Design review of a minibinder against a sigma-70 region 2 protein

The starting design was a three-helix minibinder of 68 residues, set against an RNA polymerase sigma-70 region 2 domain-containing protein from Mycoplasmatota. Every structure and binding effect described here was computed rather than measured.

Target sequence: MDFRNYNDYEIIDFIKQGNEEALQLMIDKYRYLIAKKIASFNLTEEFDDFFQEGLLVLYRSVLKFDDSRVKTFTRYFEMNLEHHLISAIRKKTRKLKFNIERLPMLYGDAICESRSEYYSEDEIRAVIHVLSELEKRIFDRRFIQNHDVKEIAEIEAIDVKTVYNAIERIRKKIKLHLDT

Starting binder sequence: MSRQDQVLQAAMVFVNIYRLLFFGDDEELMTEEQREEEARVLRGAIKAASEGPEAFRRYAREQLAKYQ

Predicted starting complex, target first:
Amino acid sequence: MDFRNYNDYEIIDFIKQGNEEALQLMIDKYRYLIAKKIASFNLTEEFDDFFQEGLLVLYRSVLKFDDSRVKTFTRYFEMNLEHHLISAIRKKTRKLKFNIERLPMLYGDAICESRSEYYSEDEIRAVIHVLSELEKRIFDRRFIQNHDVKEIAEIEAIDVKTVYNAIERIRKKIKLHLDT
Amino acid sequence: MSRQDQVLQAAMVFVNIYRLLFFGDDEELMTEEQREEEARVLRGAIKAASEGPEAFRRYAREQLAKYQ
């Protein structure tokens, strides 16, 4: 089928009807955007896997797109793709063990063994010293390991409200430190 | 841990703190504009972290300077 005379919305309708040639055209149109986003999030070591995931996001975006949306299909797909990639980064970083006092350095090729050359005794490090012991654990689980609040409550054997209240105290302490 | 993982972790930790300070911690309540800003900050943090710790510290300070 010749698609030269059809706009994006018409091509989307053909894809929804199961037209494989229309889908391939859409894939060819967006393959560069997918590759660019993977590179912009530094995910190129797993490029093939993320490219296939990007194709699935494209297909799902086609199926869910309708003419009532304010955004163009390109914007809609781009937002869905970014959301997907950010979620993947959160999952990749969730399982990493991390001691906030020993923030990982970015000198992988030179393996920096000097603790005194960690990121600049920076604002993050200074803030950790004003947190309570519970707040330090919650900070680590929430903001470093990317656990959600329910998971933290289960891990710490406390209720969800206590976790939310600790997070708010953490925010206030960070804010106060930055204002000083 | 791979260099990629180190870069991604550092950038994500910073973005989590940035989100907490500017938007609050509840990701489900973020507006579309806030999500777009989070994505921009994350991409910038990843780029800076890839360049090295001084670039990352400079980027982090620049982003936090918007906080009043």

Along the binder's first helix, L8 and M12 lay against target I89, V13 met target I144, and N16 and L20 rested on target F143. In the following loop, binder D25 paired with target R142. The second helix placed L42 and I46 against target F41, while its E36 and E38 formed salt bridges to target R75 and R90. The third helix touched more sparingly, through R57 and Y67. Each trial altered the best binder so far, called the template, and was compared with it.

Trial 1 made the replacement L8A, which was predicted to lose to the template on affinity. In the first helix, leucine had lain against target I89 and K92, whereas alanine only grazed target I89 and T93. Binder Q4 also lost its hydrogen bond to the backbone of target N42. A methyl group was probably too small to fill this nonpolar site.

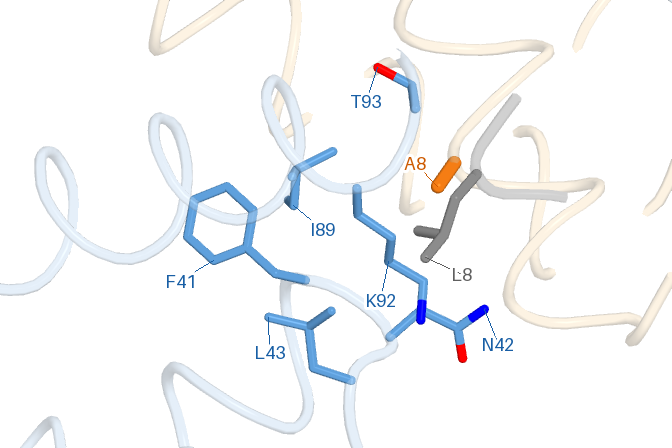
L8A near target I89, K92 and T93, with the old side chain gray, the new one orange and target residues blue. Dashes in these pictures mark polar contacts in a single prediction; some don't hold up in repeat predictions, and the text doesn't count them.

In trial 2, the R43Q variant engaged the target about as strongly as the template in the prediction. This second-helix arginine had paired with target E82 but sat near the like charge of target K37. Glutamine hydrogen bonded to both and to target S40, still resting on F41. Relief of repulsion may have offset the lost salt bridge. The template stayed unchanged.

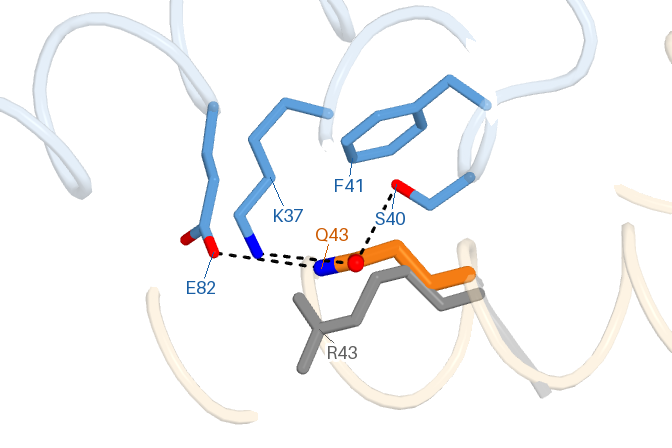
R43Q beside target K37, S40, F41 and E82.

Following Q68R in trial 3, the modelled complex was about equally stable. The binder's terminal glutamine had only brushed target D179, and arginine found no lasting partner. An opposite charge nearby was apparently not enough to fix a salt bridge at the chain end, and the replacement was left out.

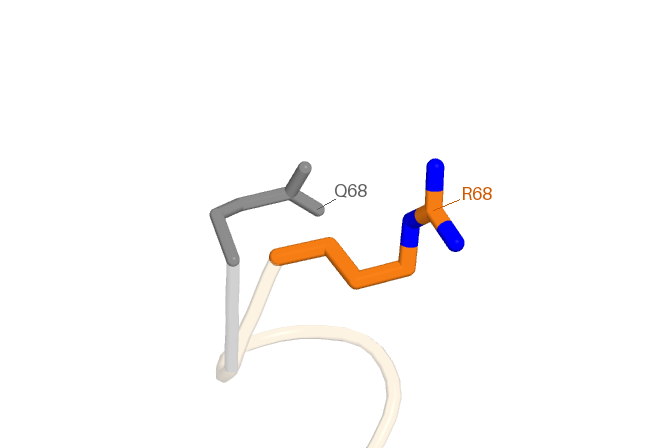
R68 replacing Q68, with no target residue near enough to be drawn.

Engineered into the template in trial 4, R19K tightened predicted binding. The first-helix arginine had been close to two positive target residues, R90 and R142, while lysine remained near R90 alone. The charge was the same, so its placement may have eased repulsion. Binder E38 and A39 also gained contacts with target I86 and E82, although binder D25 lost a backbone hydrogen bond to target R142. R19K was carried forward.

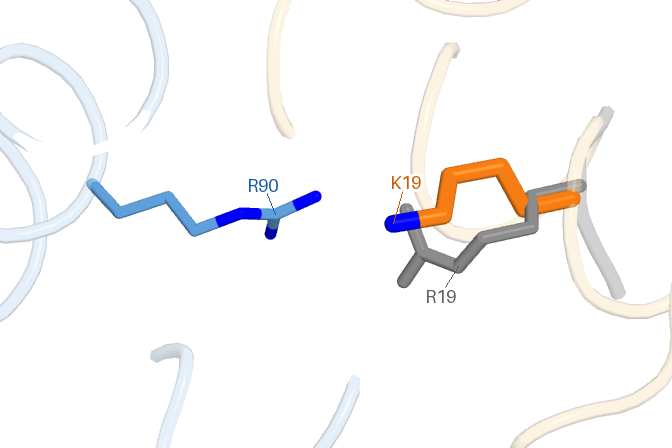
R19K beside target R90.

With L8K swapped in for trial 5, the design ended up a weaker predicted binder. Lysine still touched target I89 and reached L43, but left K92. It hydrogen bonded to the backbone of target N42, while binder Q4 lost its bonds to that backbone and to target E46. A positive charge was probably costly in a partly nonpolar site beside a target lysine, so length alone did not substitute for leucine.

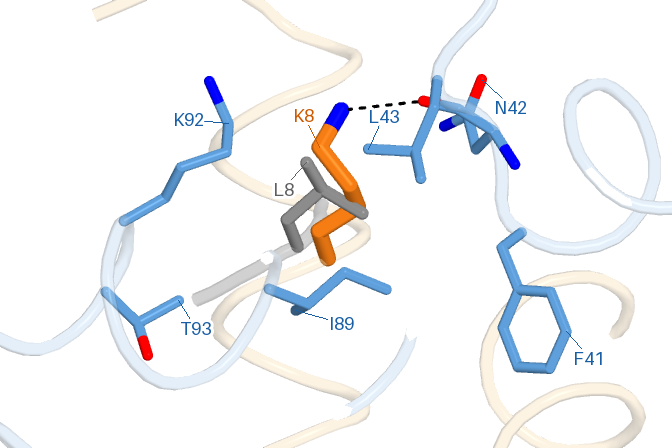
L8K among target N42, L43, I89 and K92.

Against the template, the Y67L variant of trial 6 roughly tied on computed affinity. Tyrosine in the third helix had leaned on target K175, and leucine made only glancing contact with target K175 and L178. The ring's contact therefore seemed to contribute little, though the template retained it.

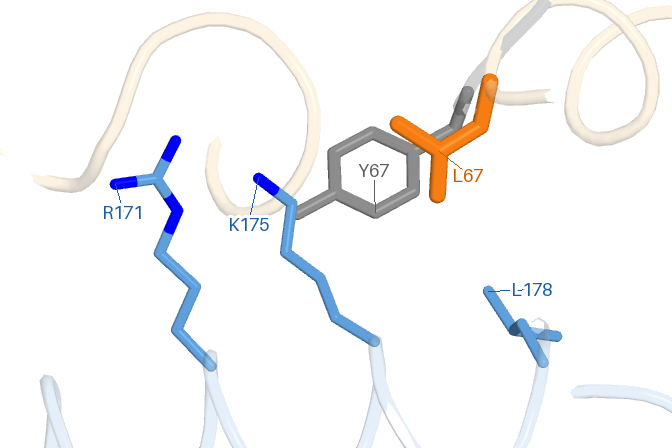
Y67L near target R171, K175 and L178.

The R3N variant in trial 7 was expected to engage the target about as strongly as the template. Early in the first helix, arginine had lacked a steady partner. Asparagine hydrogen bonded to target R102, as did binder Q6, but bonds from binder Q4 to target E46 and from the binder L21 backbone to target R171 disappeared. The gains and losses may have cancelled, and R3 stayed.

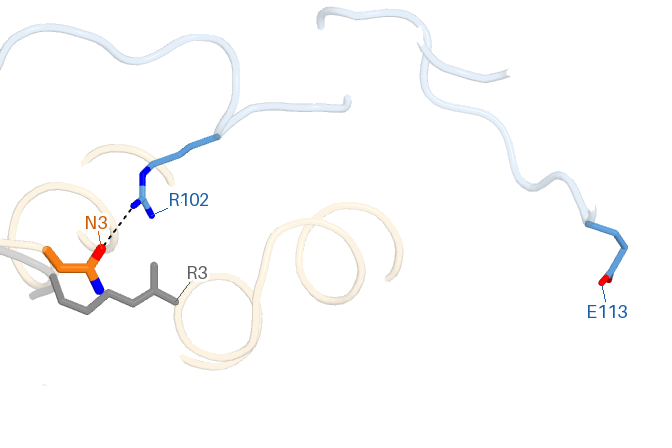
R3N near target R102 and E113.

Following L8V+R35T+A60Y in trial 8, the complex was predicted to be far less stable. Valine touched target N42 and I89 but lost K92, and binder Q4 traded its bonds to target E46 and the N42 backbone for other contacts with N42. In the second helix, T35 gave up arginine's faint contact with target H83, while Y60 in the third newly reached target D122. Valine and threonine branch close to the backbone and generally suit helices poorly, which may have contributed, but no single replacement could be blamed. None was kept.

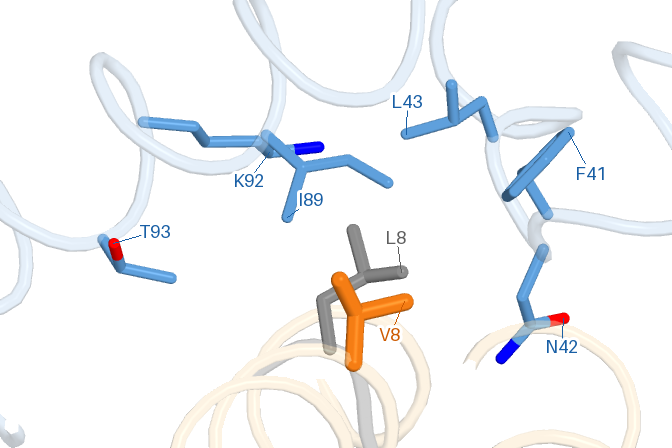
L8V among target N42, I89 and K92.

Introduced in trial 9, L8Y largely preserved predicted binding. Tyrosine kept leucine's contacts with target I89 and K92, added N42 and L43, and hydrogen bonded to the N42 backbone. Binder Q4 lost target E45 and E46 but retained its own bond to that backbone. The site appeared to accept a large uncharged side chain, though the extra contacts brought no clear advantage and leucine remained.

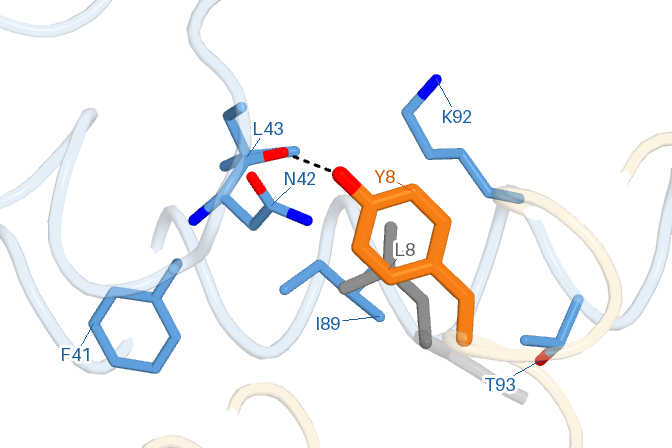
L8Y among target N42, L43, I89 and K92.

Swapping in V13I+R35M+R43Q for trial 10 gave a stronger predicted binder. In the first helix, I13 held target I144 but dropped the contacts valine had made in this template with target F98 and M105. M35 settled against target H83, which arginine had only skimmed. Q43 exchanged the salt bridge to target E82 and the repulsion from K37 for hydrogen bonds to target K37 and S40. Methionine's flexible, nonpolar chain plausibly suited the histidine ring. R43Q alone had tied on an earlier template, but the gain could not be assigned to any one replacement. All three were carried forward.

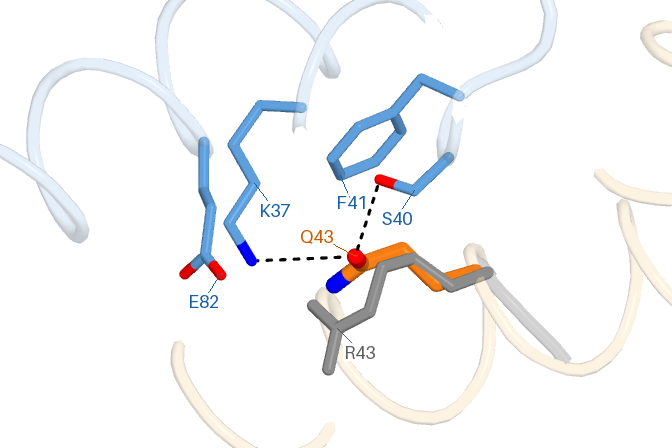
R43Q, one of the three replacements, with target K37, S40, F41 and E82.

In trial 11, Y59F about tied with the template on predicted affinity and was not retained. Neither ring at this third-helix position made lasting contact with the target, so removing the hydroxyl presumably took nothing from the interface.

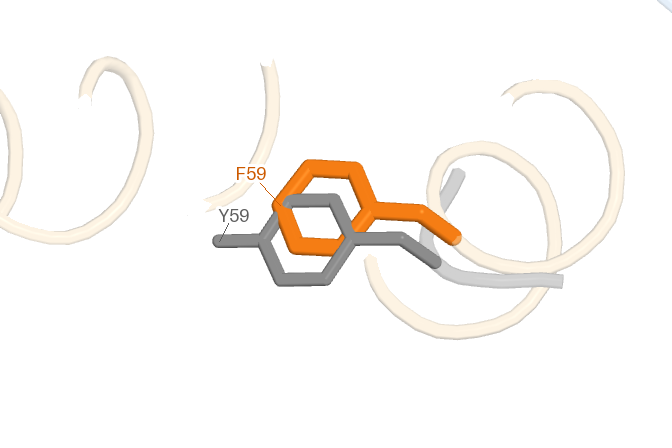
Y59F, with no target residue within drawing range.

The M1W variant of trial 12 was modelled to hold the target about as strongly as the template did. Tryptophan kept methionine's contact with target L96 and added I100, while binder Q9 lost L96. Binder A10 and I13 also gained contacts around target Y118 and Y119. The added contacts did not explain the tie, although packing at a mobile terminus may be worth little. Methionine stayed.

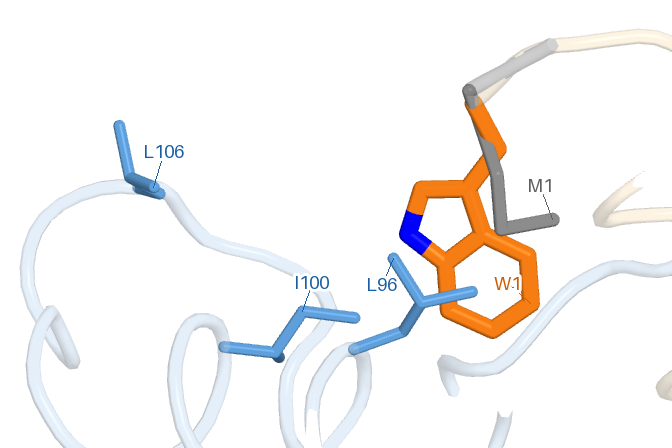
M1W near target L96, I100 and L106.

After E38D in trial 13, the computed complex was less stable. From the second helix, glutamate had lain across target I86 and formed a salt bridge with target R90. Aspartate lost both interactions and scarcely reached R90. Since it carries the same charge on a chain one methylene shorter, reach was the likely problem, and E38 was retained.

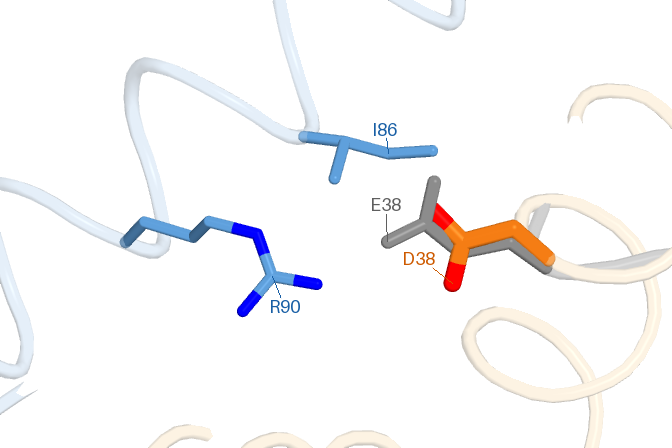
E38D beside target I86 and R90.

Built into the template in trial 14, Q9L was predicted to tighten binding. This first-helix glutamine had rested on target L96. Leucine instead nestled among target T93, F98 and L106, and binder M1 gained contact with F98 too. A nonpolar side chain probably suited this largely hydrophobic patch better than an amide, which is costly to remove from water without a hydrogen-bond partner. Q9L was carried forward.

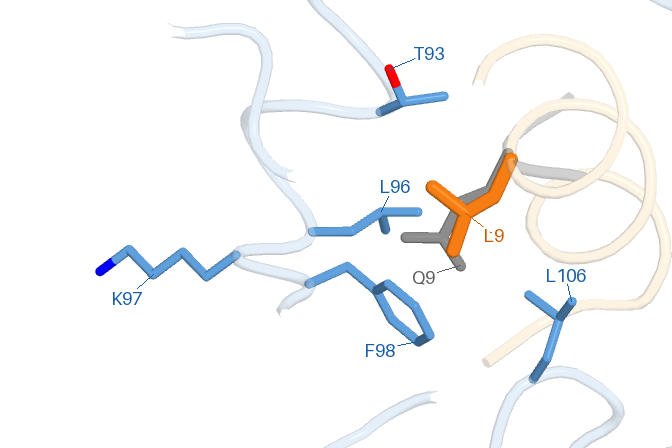
Q9L among target T93, L96, F98 and L106.

With E32Q swapped in for trial 15, the design was expected to bind much like the template. Both side chains lay against target M79 from the second helix. The starting design's salt bridge from E32 to target K71 was already absent in this template, which may explain why the charge was dispensable. The replacement was not adopted.

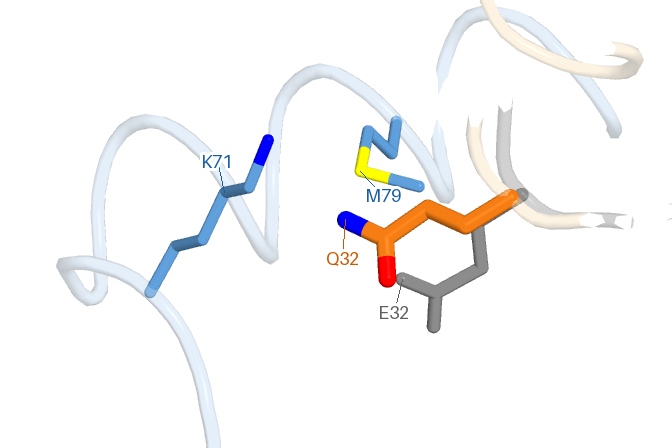
E32Q near target K71 and M79.

Against the template, Q68S in trial 16 came out about level on predicted affinity. The terminal glutamine by now hydrogen bonded to target D179, and serine had no steady partner. An exposed bond competes with water and probably added little. The template kept glutamine.

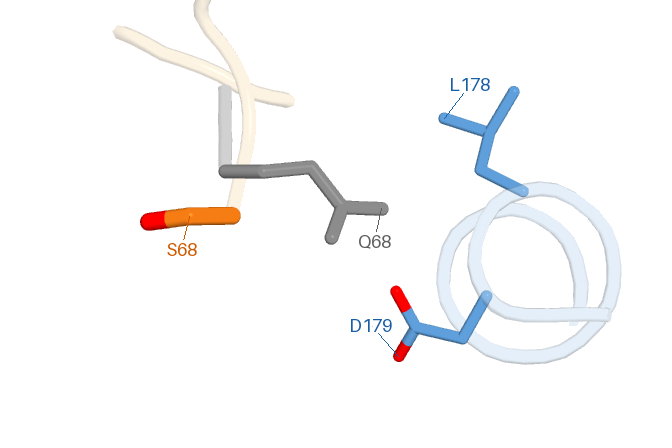
Q68S near target L178 and D179.

In trial 17, the M35H variant was computed to engage the target about as strongly as the template. Histidine lay against target H83 as methionine had, and binder I17 and Y67 picked up target I124 and L178. Either side chain seemed able to cover the target's ring, and methionine stayed.

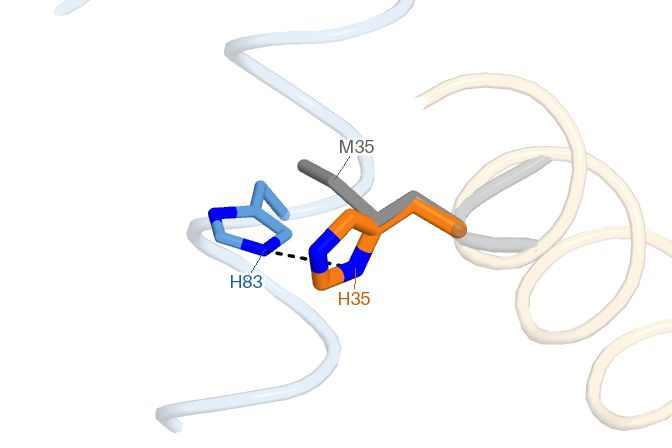
M35H beside target H83.

The best design overall was the template from trial 14, carrying Q9L+V13I+R19K+R35M+R43Q. It was predicted to bind far better than the starting design, and its interface was modelled with confidence.

Final binder sequence: MSRQDQVLLAAMIFVNIYKLLFFGDDEELMTEEQMEEEARVLQGAIKAASEGPEAFRRYAREQLAKYQ

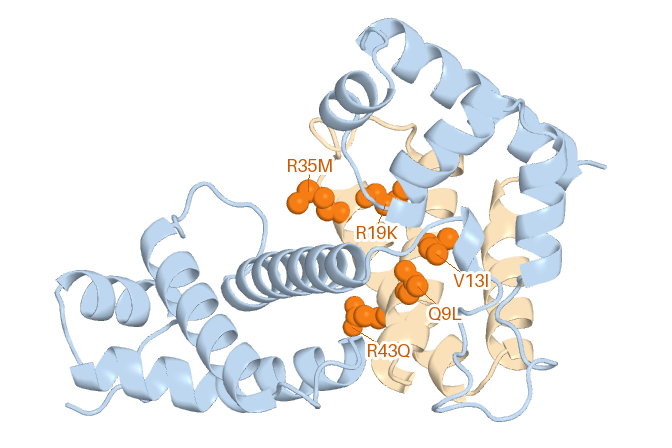
The whole final complex, with the target pale blue, the binder pale orange and side chains that differ from the start as orange spheres.

For this target, the predictions favored a broad nonpolar face on the binder's first helix. Position 8 did best with a large uncharged side chain, leucine or tyrosine, against target I89 and K92, and position 9 with leucine against target F98 and L106. Binder M12, I13, I17, L20 and L21 extended that face, while L42 and I46 covered target F41 from the second helix. Binder Q4, N16, D25 and E36 supplied polar contacts, although these, like most of the nonpolar residues, were never varied.

Near the target's positive residues, the predictions favored glutamate at binder position 38, long enough to reach target R90, and lysine over arginine at 19. Glutamine at 43, facing target K37 and S40, was favored only as part of a set with isoleucine at 13 and methionine at 35, where histidine served about as well. Replacements at binder positions 1, 3, 32, 59, 67 and 68 made little predicted difference. The predictions argued against a tiny or positively charged side chain at 8, a shortened acid at 38, and the combination L8V+R35T+A60Y.